# Designing an antibody Fv against a DUF4258 protein

The target was a bacterial DUF4258 domain-containing protein.

Target sequence: MKLPKNREKISWTKHSKRKMRQYQLSEKRVLRILRHPDRTEEGIAPGTTASMEITGTKKHPTEAWVMYLLLKKPKGIKIISAWRYPGRTPAGERPIIPEDTLEELEKLMKLDII

Starting Fv, numbered sequentially along each chain: VH: QVQLQESGPGLVKPSETLSLTCTVSGFLNPTDLFHWVRQAPGKGLEWLGVIAYSGKTLYNTPFTSRLTISVDTSKNQFSLKLSSVTAADTAVYYCARKVNVSKLHWGQGTLVTVSS VL: EIVLTQSPDFQSVTPKEKVTITCRASQSVGLFLHWYQQKPDQSPKLLIKHASFLQSGIPSRFSGSGSGTDFTLTINSLEAEDAATYYCQQAYSKLLTFGQGTKLEIK

Predicted structure:
Amino acid sequence: MKLPKNREKISWTKHSKRKMRQYQLSEKRVLRILRHPDRTEEGIAPGTTASMEITGTKKHPTEAWVMYLLLKKPKGIKIISAWRYPGRTPAGERPIIPEDTLEELEKLMKLDII
Amino acid sequence: QVQLQESGPGLVKPSETLSLTCTVSGFLNPTDLFHWVRQAPGKGLEWLGVIAYSGKTLYNTPFTSRLTISVDTSKNQFSLKLSSVTAADTAVYYCARKVNVSKLHWGQGTLVTVSS
Amino acid sequence: EIVLTQSPDFQSVTPKEKVTITCRASQSVGLFLHWYQQKPDQSPKLLIKHASFLQSGIPSRFSGSGSGTDFTLTINSLEAEDAATYYCQQAYSKLLTFGQGTKLEIK
């Protein structure tokens, strides 16, 4: 997708930064995945999108995933999580999502009531 | 560790108001959610509603006209009032604290009987 | 409103048998489905979160699977202490809902 020119419109949750350090995913790599994904999945949680880049080698392919939320007021992108998967997710199957990311997603969904 | 204890009268007369308090020991996080759940004898779990630390509430549809949930952050308490009770409101009432999506702490439950 | 329908409502089982309990949601809940065990006169106890993540202290004979609308709780080699009522609960919506429960008894 087309990314905003002003990087202040891209926010990174504490959780996403922790996962990026865990999986050695740079901000530049994450933004590249958003710009040119090999696969995109919508609706894992309400309003969320996950985009993936094939990584590794042709013989031993792996995946890098980025989960994000598109903001409307003001327009922007909130990066929720990022992770690596040590294989390929078959077409038609949903990605395996880290448990701690599922916990973060539920927390974010409940903040609406606050 | 955070603990929850329900308290209130075990017997309530029909047409009166059922009133319960849940006391939370320990620190309250502003992001926590506080639920009330009940279980009639021999029946399944029934979610009544939730209150956020801010006081914002959401009630299950059948109870919107009769149910009030409130919070007193100075006392670490949240309360339930159910008006115009009938025998159908006889149940064990549980309070529960949701710290995050996977950590739901339940009180022990208290039986409230609606009878003359 | 998301309705959860469990099957069966009741099952009488022989120890050491495999038990399967299903939960069907009226609309997709993704992976945001949890399983609870409730023994008589006790508060519910969380067994499995997010469809498949077994909680600390829960025996490995318990497992969960599924996503979207169809979920399964499995007990491999049932033990007598597993006699209880089991509930699924979705956490996708702000309005929490429980399945109607599945009561498990030992033959």

All structures here were modeled, so every effect on binding is a prediction rather than a measurement.

## VH Ala52→Leu / VL Ala91→Ser

This design came out far behind the starting baseline in the prediction. In CDR-H2, VH Ala52 had rested against target Ile113 and Ile114, whereas leucine found no stable partner, perhaps for lack of room. In CDR-L3, VL Ser91 hydrogen-bonded to target Glu106, giving up alanine's backbone hydrogen bond to target Lys110.

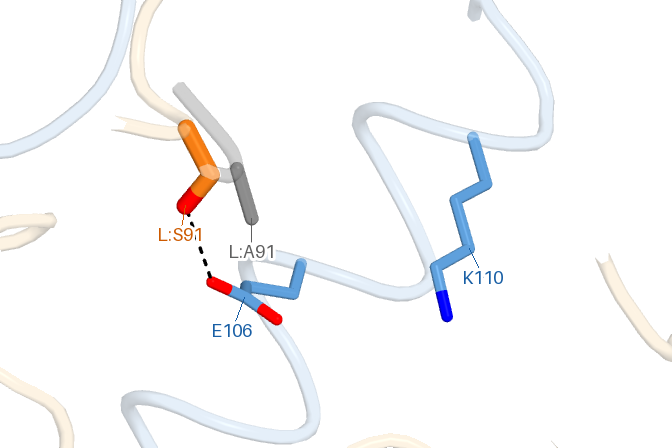
VL Ala91→Ser near target Glu106 and Lys110, with the old side chain gray, the new one orange and target residues blue. Dashes in these pictures mark polar contacts in a single prediction; the discussion ignores those that don't recur across predictions.

## VH Ala52→Met / VL Phe32→Ile

The pair was predicted to diminish binding. VL Phe32 in CDR-L1 had covered target Ala45, Leu102, Leu105, Glu106 and Met109. Isoleucine reached only Ala45, suggesting that this largely hydrophobic patch needed a broad ring. VH Met52 met target Leu111 instead of the terminal isoleucines.

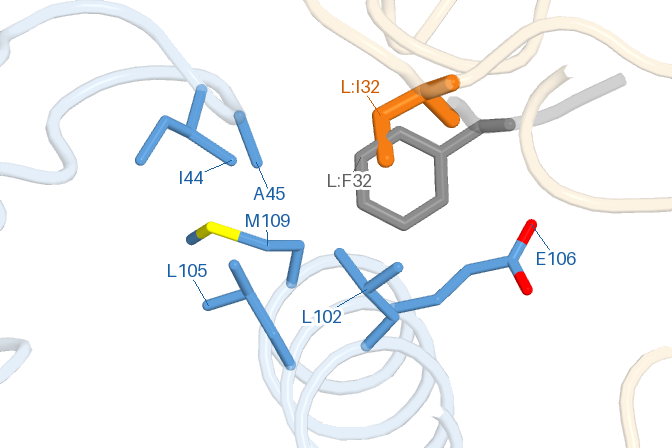
VL Phe32→Ile beside target Ala45, Leu102, Leu105 and Met109.

## VL His34→Phe / VL Lys94→Asp

These replacements underperformed badly in silico. VL Lys94 in CDR-L3 had formed a salt bridge with target Asp112, and aspartate put like charges together, a plausible penalty. VL position 34 in CDR-L1 only grazed target Glu106 with either ring.

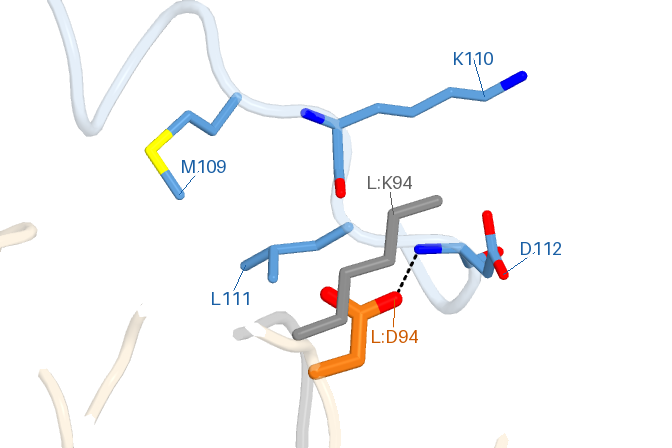
VL Lys94→Asp near target Lys110 and Asp112.

## VL His50→Phe / VL Leu96→Asp

This design came out ahead in the prediction and became the baseline. In CDR-L3, VL Leu96 had hardly reached target Lys110, but aspartate formed a salt bridge with it. In CDR-L2, VL Phe50 stayed against target Leu102 and Glu103 while losing histidine's hydrogen bonds to Glu99 and Glu106. The new charge pair may have outweighed that loss, although neither replacement was tested alone.

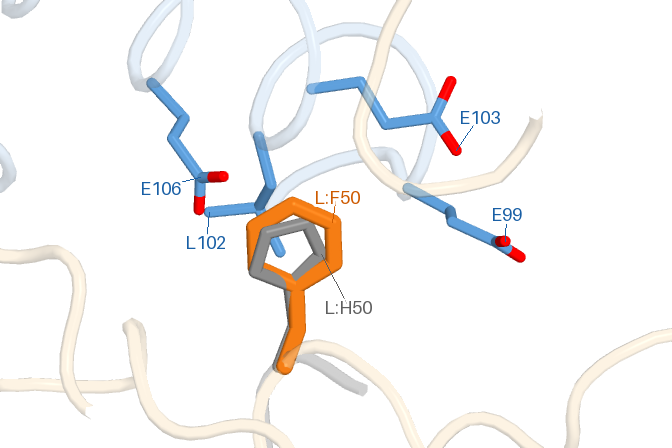
VL His50→Phe among target Glu99, Leu102, Glu103 and Glu106.

## VH Thr31→Tyr / VH Ser102→Arg

The combination was predicted to be harmful. VH Thr31 in CDR-H1 had hydrogen-bonded to target Lys107 and leaned on Leu111, while tyrosine merely brushed both. In CDR-H3, arginine lost the hydrogen bond from VH Ser102 to target Glu103. An attractive charge was apparently no substitute for fit.

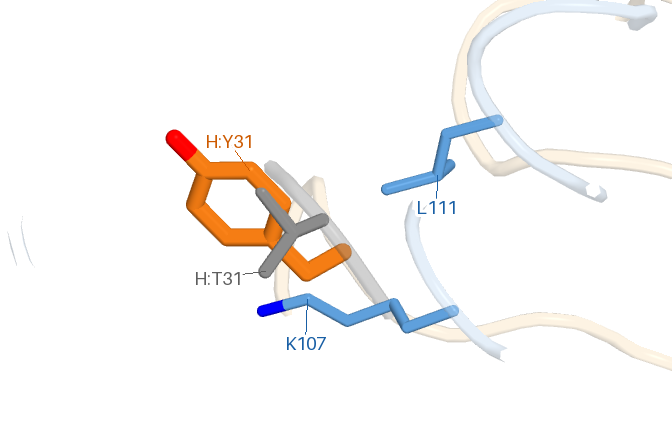
VH Thr31→Tyr beside target Lys107 and Leu111.

## VH Leu33→Glu / VL Phe53→Trp

The prediction placed this design far behind the baseline. VH Leu33 in CDR-H1 had nestled against target Lys110 and Leu111, but glutamate scarcely met the lysine despite its complementary charge. VL Trp53 in CDR-L2 kept contact with target Glu99 and added Pro98, so the lost leucine packing seemed the likelier cost.

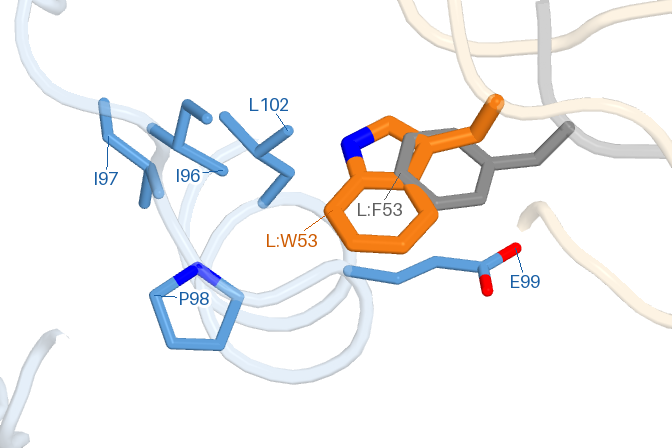
VL Phe53→Trp near target Pro98 and Glu99.

## VL Leu31→Tyr / VL Lys49→His

Together these were predicted to boost binding, and both entered the baseline. VL Leu31 in CDR-L1 had only skimmed target Leu102. Tyrosine spread across target Arg94, Ile97 and Leu102 and hydrogen-bonded to the Pro95 backbone, a role suited to a ring with a polar tip. In the framework, VL His49 traded salt bridges with target Glu99 and Glu103 for packing and hydrogen bonding with Glu99.

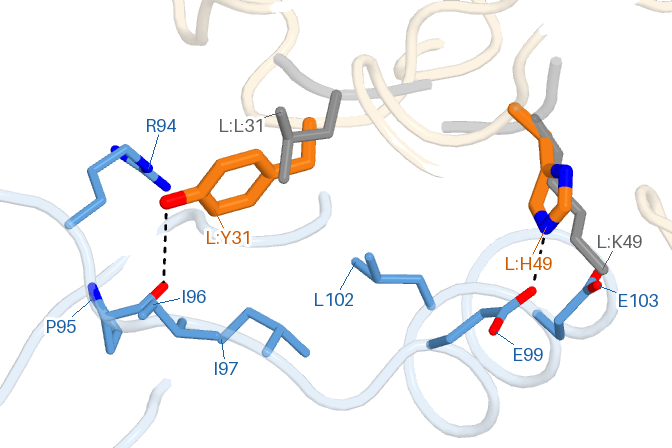
VL Leu31→Tyr / VL Lys49→His with target Arg94, Pro95, Ile97, Glu99 and Leu102.

## VL Tyr31→Phe / VL Lys94→Asp

This design greatly underperformed in silico. It could not be placed reliably on the target, so its contacts were unknown. Removing the VL Tyr31 hydroxyl probably sacrificed the bond to target Pro95, and the charge reversal at VL position 94 again risked repelling target Asp112.

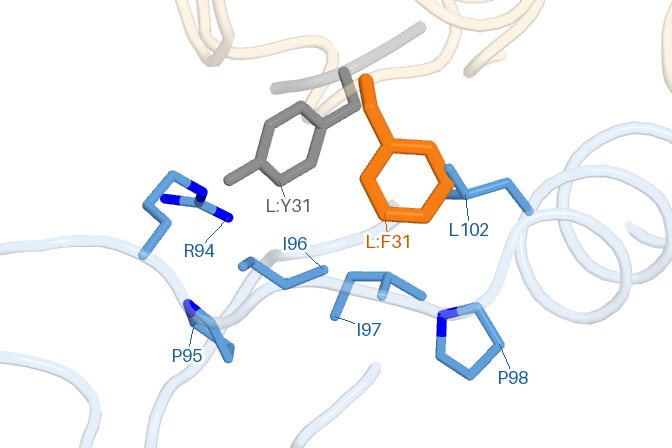
VL Tyr31→Phe, laid onto the earlier design's pose, near target Arg94, Pro95 and Ile97.

## VH Asn100→Asp / VL Phe50→Arg

The pair was predicted to diminish binding sharply. VH Asn100 in CDR-H3 had lain against target Glu103, where aspartate brought a like charge, and nearby VH Ser102 lost its hydrogen bond to that glutamate. VL Arg50 still touched target Leu102 and Glu103 but lost Glu106 and formed no salt bridge.

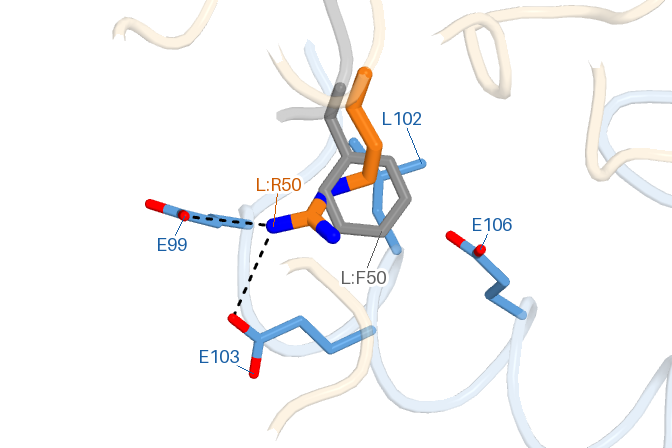
VL Phe50→Arg among target Leu102, Glu103 and Glu106.

## VH Ala52→Phe / VL Tyr92→Phe

Here the design came out behind in the prediction. Without its hydroxyl, VL position 92 in CDR-L3 lost a hydrogen bond to the target Gly43 backbone, and it kept Pro46 but not Ala45. VH Phe52 gained packing against target Lys110 and Leu111, yet other VH contacts disappeared, possibly displaced by its bulk.

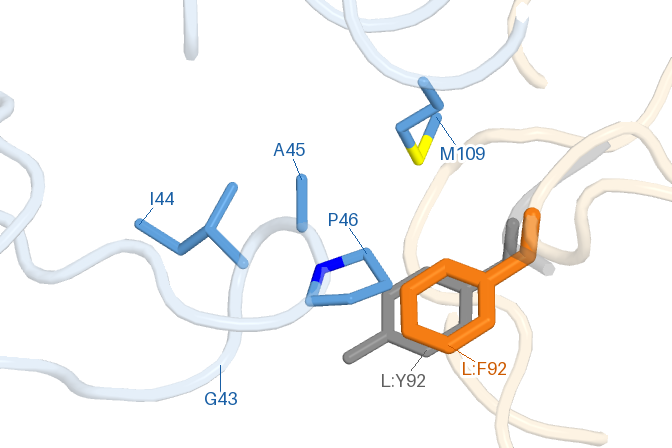
VL Tyr92→Phe beside target Gly43, Ala45 and Pro46.

## VH Leu33→Glu / VH Asn100→His

These replacements were predicted to be very harmful. VH Leu33 had contacted target Lys107 and Lys110, and VH Asn100 had contacted target Glu103, but neither successor engaged the target consistently. Lysine has a long hydrocarbon stem, which may explain why leucine sat there more readily than glutamate.

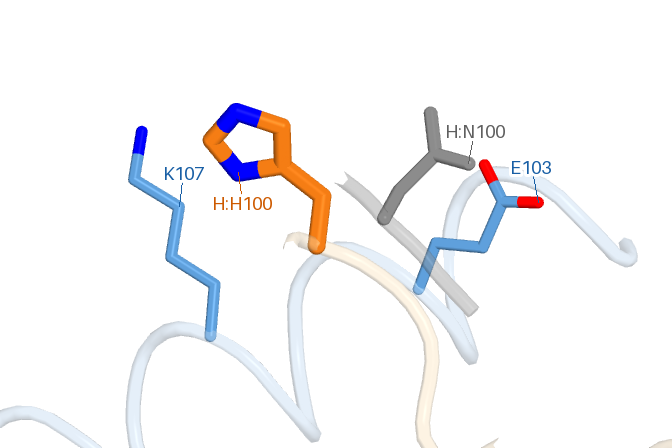
VH Asn100→His near target Glu103 and Lys107.

## VH Asn100→Lys / VL His34→Arg

This design underperformed the baseline in silico. VL Arg34 turned a hydrogen bond with target Glu106 into a salt bridge. However, VH Lys100 lost touch with target Glu103, and the salt bridge from VH Lys56 to target Asp112 disappeared. These losses may have exceeded the local gain.

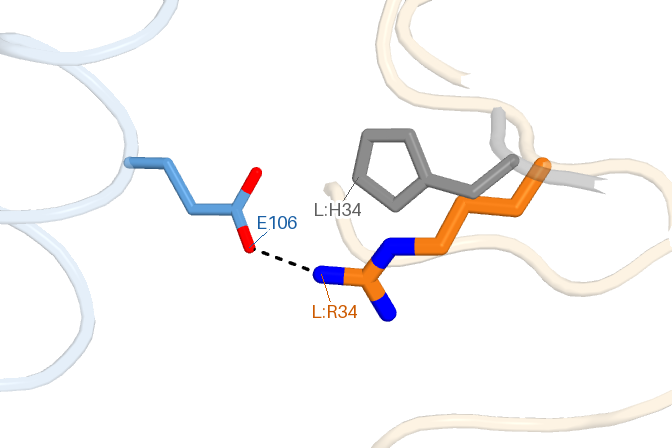
VL His34→Arg beside target Glu106.

## VL Gly30→Met / VL Phe50→His

The pair outperformed the baseline in silico and was carried forward. VL Gly30 in CDR-L1 had made only glancing contact with target Arg94, whereas methionine's flexible side chain lay against both Ile44 and Arg94. The restored VL His50 kept target Leu102 and Glu103 and hydrogen-bonded to Glu106. Because both directions of this histidine–phenylalanine exchange occurred in favored pairs, the preferred ring remained unsettled.

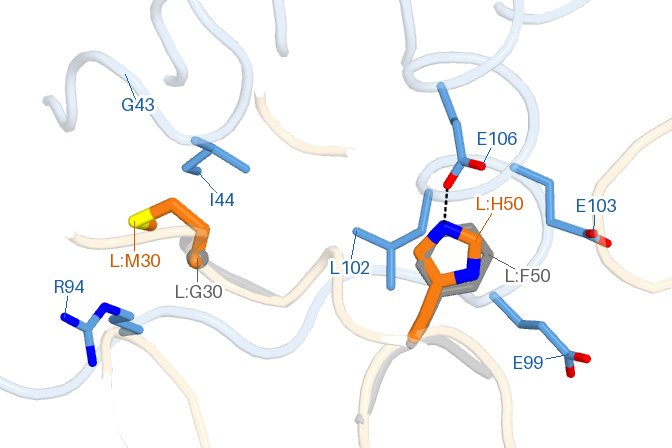
VL Gly30→Met / VL Phe50→His with target Ile44, Arg94, Leu102, Glu103 and Glu106.

## VH Thr31→Asn / VH Ala52→Met

In the prediction, this design fell far behind. Modeling gave no trustworthy arrangement, so new contacts could not explain the result. In the baseline, VH Thr31 had fitted against target Lys107 and Leu111, while VH Ala52 only grazed Leu111.

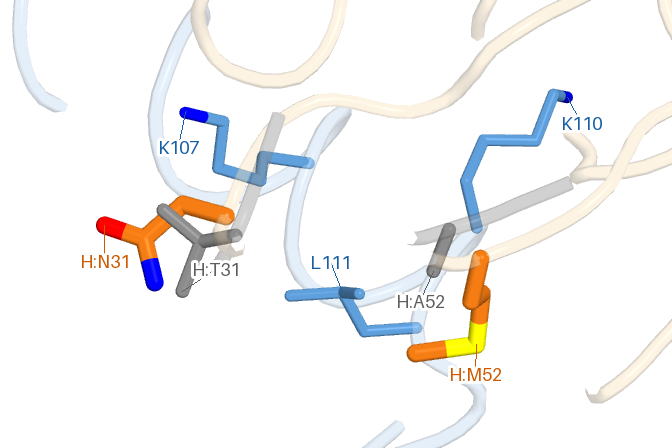
VH Thr31→Asn / VH Ala52→Met, laid onto the earlier design's pose, near target Lys107, Lys110 and Leu111.

## VH Lys98→Glu / VL His49→Lys

Binding was predicted to diminish greatly. VH Lys98 in CDR-H3 had formed a salt bridge with target Glu106. Glutamate paired with target Lys110 instead but remained close to Glu106, probably repelling it. VL Lys49 bridged to target Glu103 while giving up histidine's hold on Glu99.

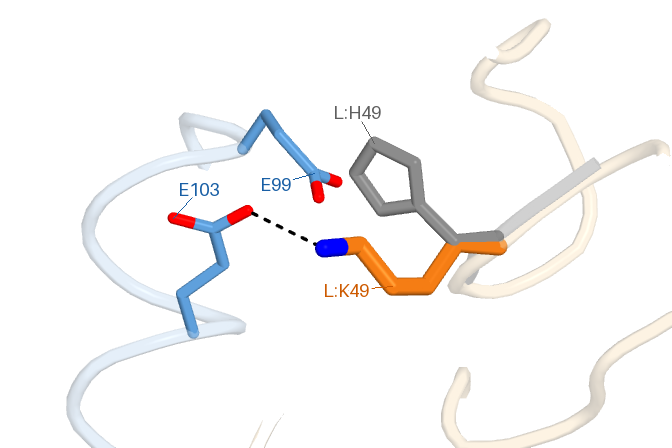
VL His49→Lys near target Glu99 and Glu103.

## VL Tyr31→Asn / VL Asp96→Tyr

This combination was predicted to be strongly harmful. VL Asn31 retained only target Leu102, losing Arg94, Pro95 and Ile97, and VL Tyr96 could not replace the salt bridge to target Lys110. The Fv shifted on the target, consistent with the loss of anchoring contacts.

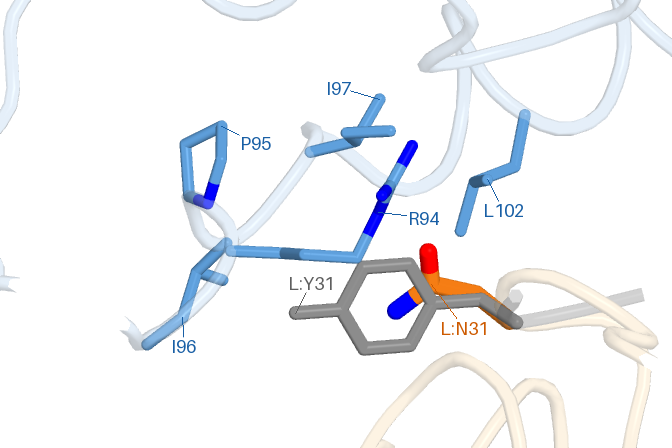
VL Tyr31→Asn beside target Arg94, Pro95, Ile97 and Leu102.

## VL Gly30→Met / VL Leu31→Tyr / VL Lys49→His / VL Leu96→Asp

The best design carried these net replacements and came out far ahead of the start in the prediction, with a confidently modeled interface. VH was unchanged, and VL position 50 had returned to histidine.

Final Fv: VH: QVQLQESGPGLVKPSETLSLTCTVSGFLNPTDLFHWVRQAPGKGLEWLGVIAYSGKTLYNTPFTSRLTISVDTSKNQFSLKLSSVTAADTAVYYCARKVNVSKLHWGQGTLVTVSS VL: EIVLTQSPDFQSVTPKEKVTITCRASQSVMYFLHWYQQKPDQSPKLLIHHASFLQSGIPSRFSGSGSGTDFTLTINSLEAEDAATYYCQQAYSKLDTFGQGTKLEIK

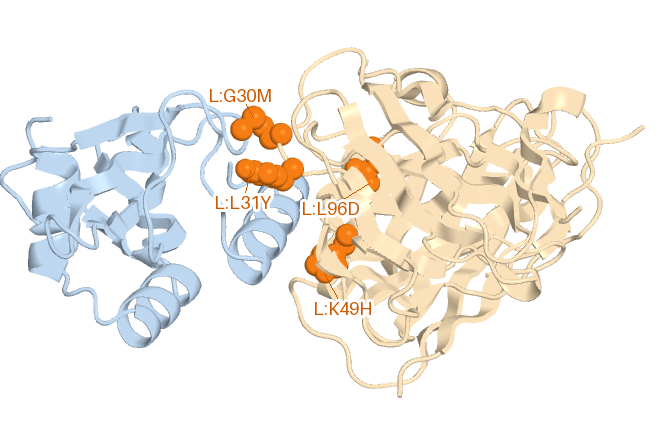
The final complex, with the target pale blue, the binder pale orange and side chains that differ from the start as orange spheres.

## What the predictions favored

Replacements always came in pairs, so preferences at single positions are inferences. The predictions favored broad CDR-L1 side chains over the target's loops and hydrophobic helix face: VL Met30 at Ile44 and Arg94, VL Tyr31 at Arg94, Ile97 and Leu102, and VL Phe32 at Leu102, Leu105 and Met109. Tyrosines at VL positions 31 and 92 also supplied hydrogen bonds to the target backbone.

Charges were favored in specific pairings: VL Asp96 with target Lys110, VL Lys94 with target Asp112, and VH Lys98 with target Glu106. Histidines at VL positions 34, 49 and 50 offered hydrogen bonds to the target's helical glutamates. VH Thr31 and Leu33 suited the surface around target Lys107 and Leu111, while the small, neutral VH Asn100 and Ser102 suited target Glu103.

The predictions disfavored designs that placed acids beside target Glu103, Glu106 or Asp112, enlarged VH Ala52, removed those tyrosine hydroxyls, or shrank the rings at VL positions 31 and 32. They also argued against replacing a well-fitted neutral residue with a charged one merely because an opposite charge lay nearby.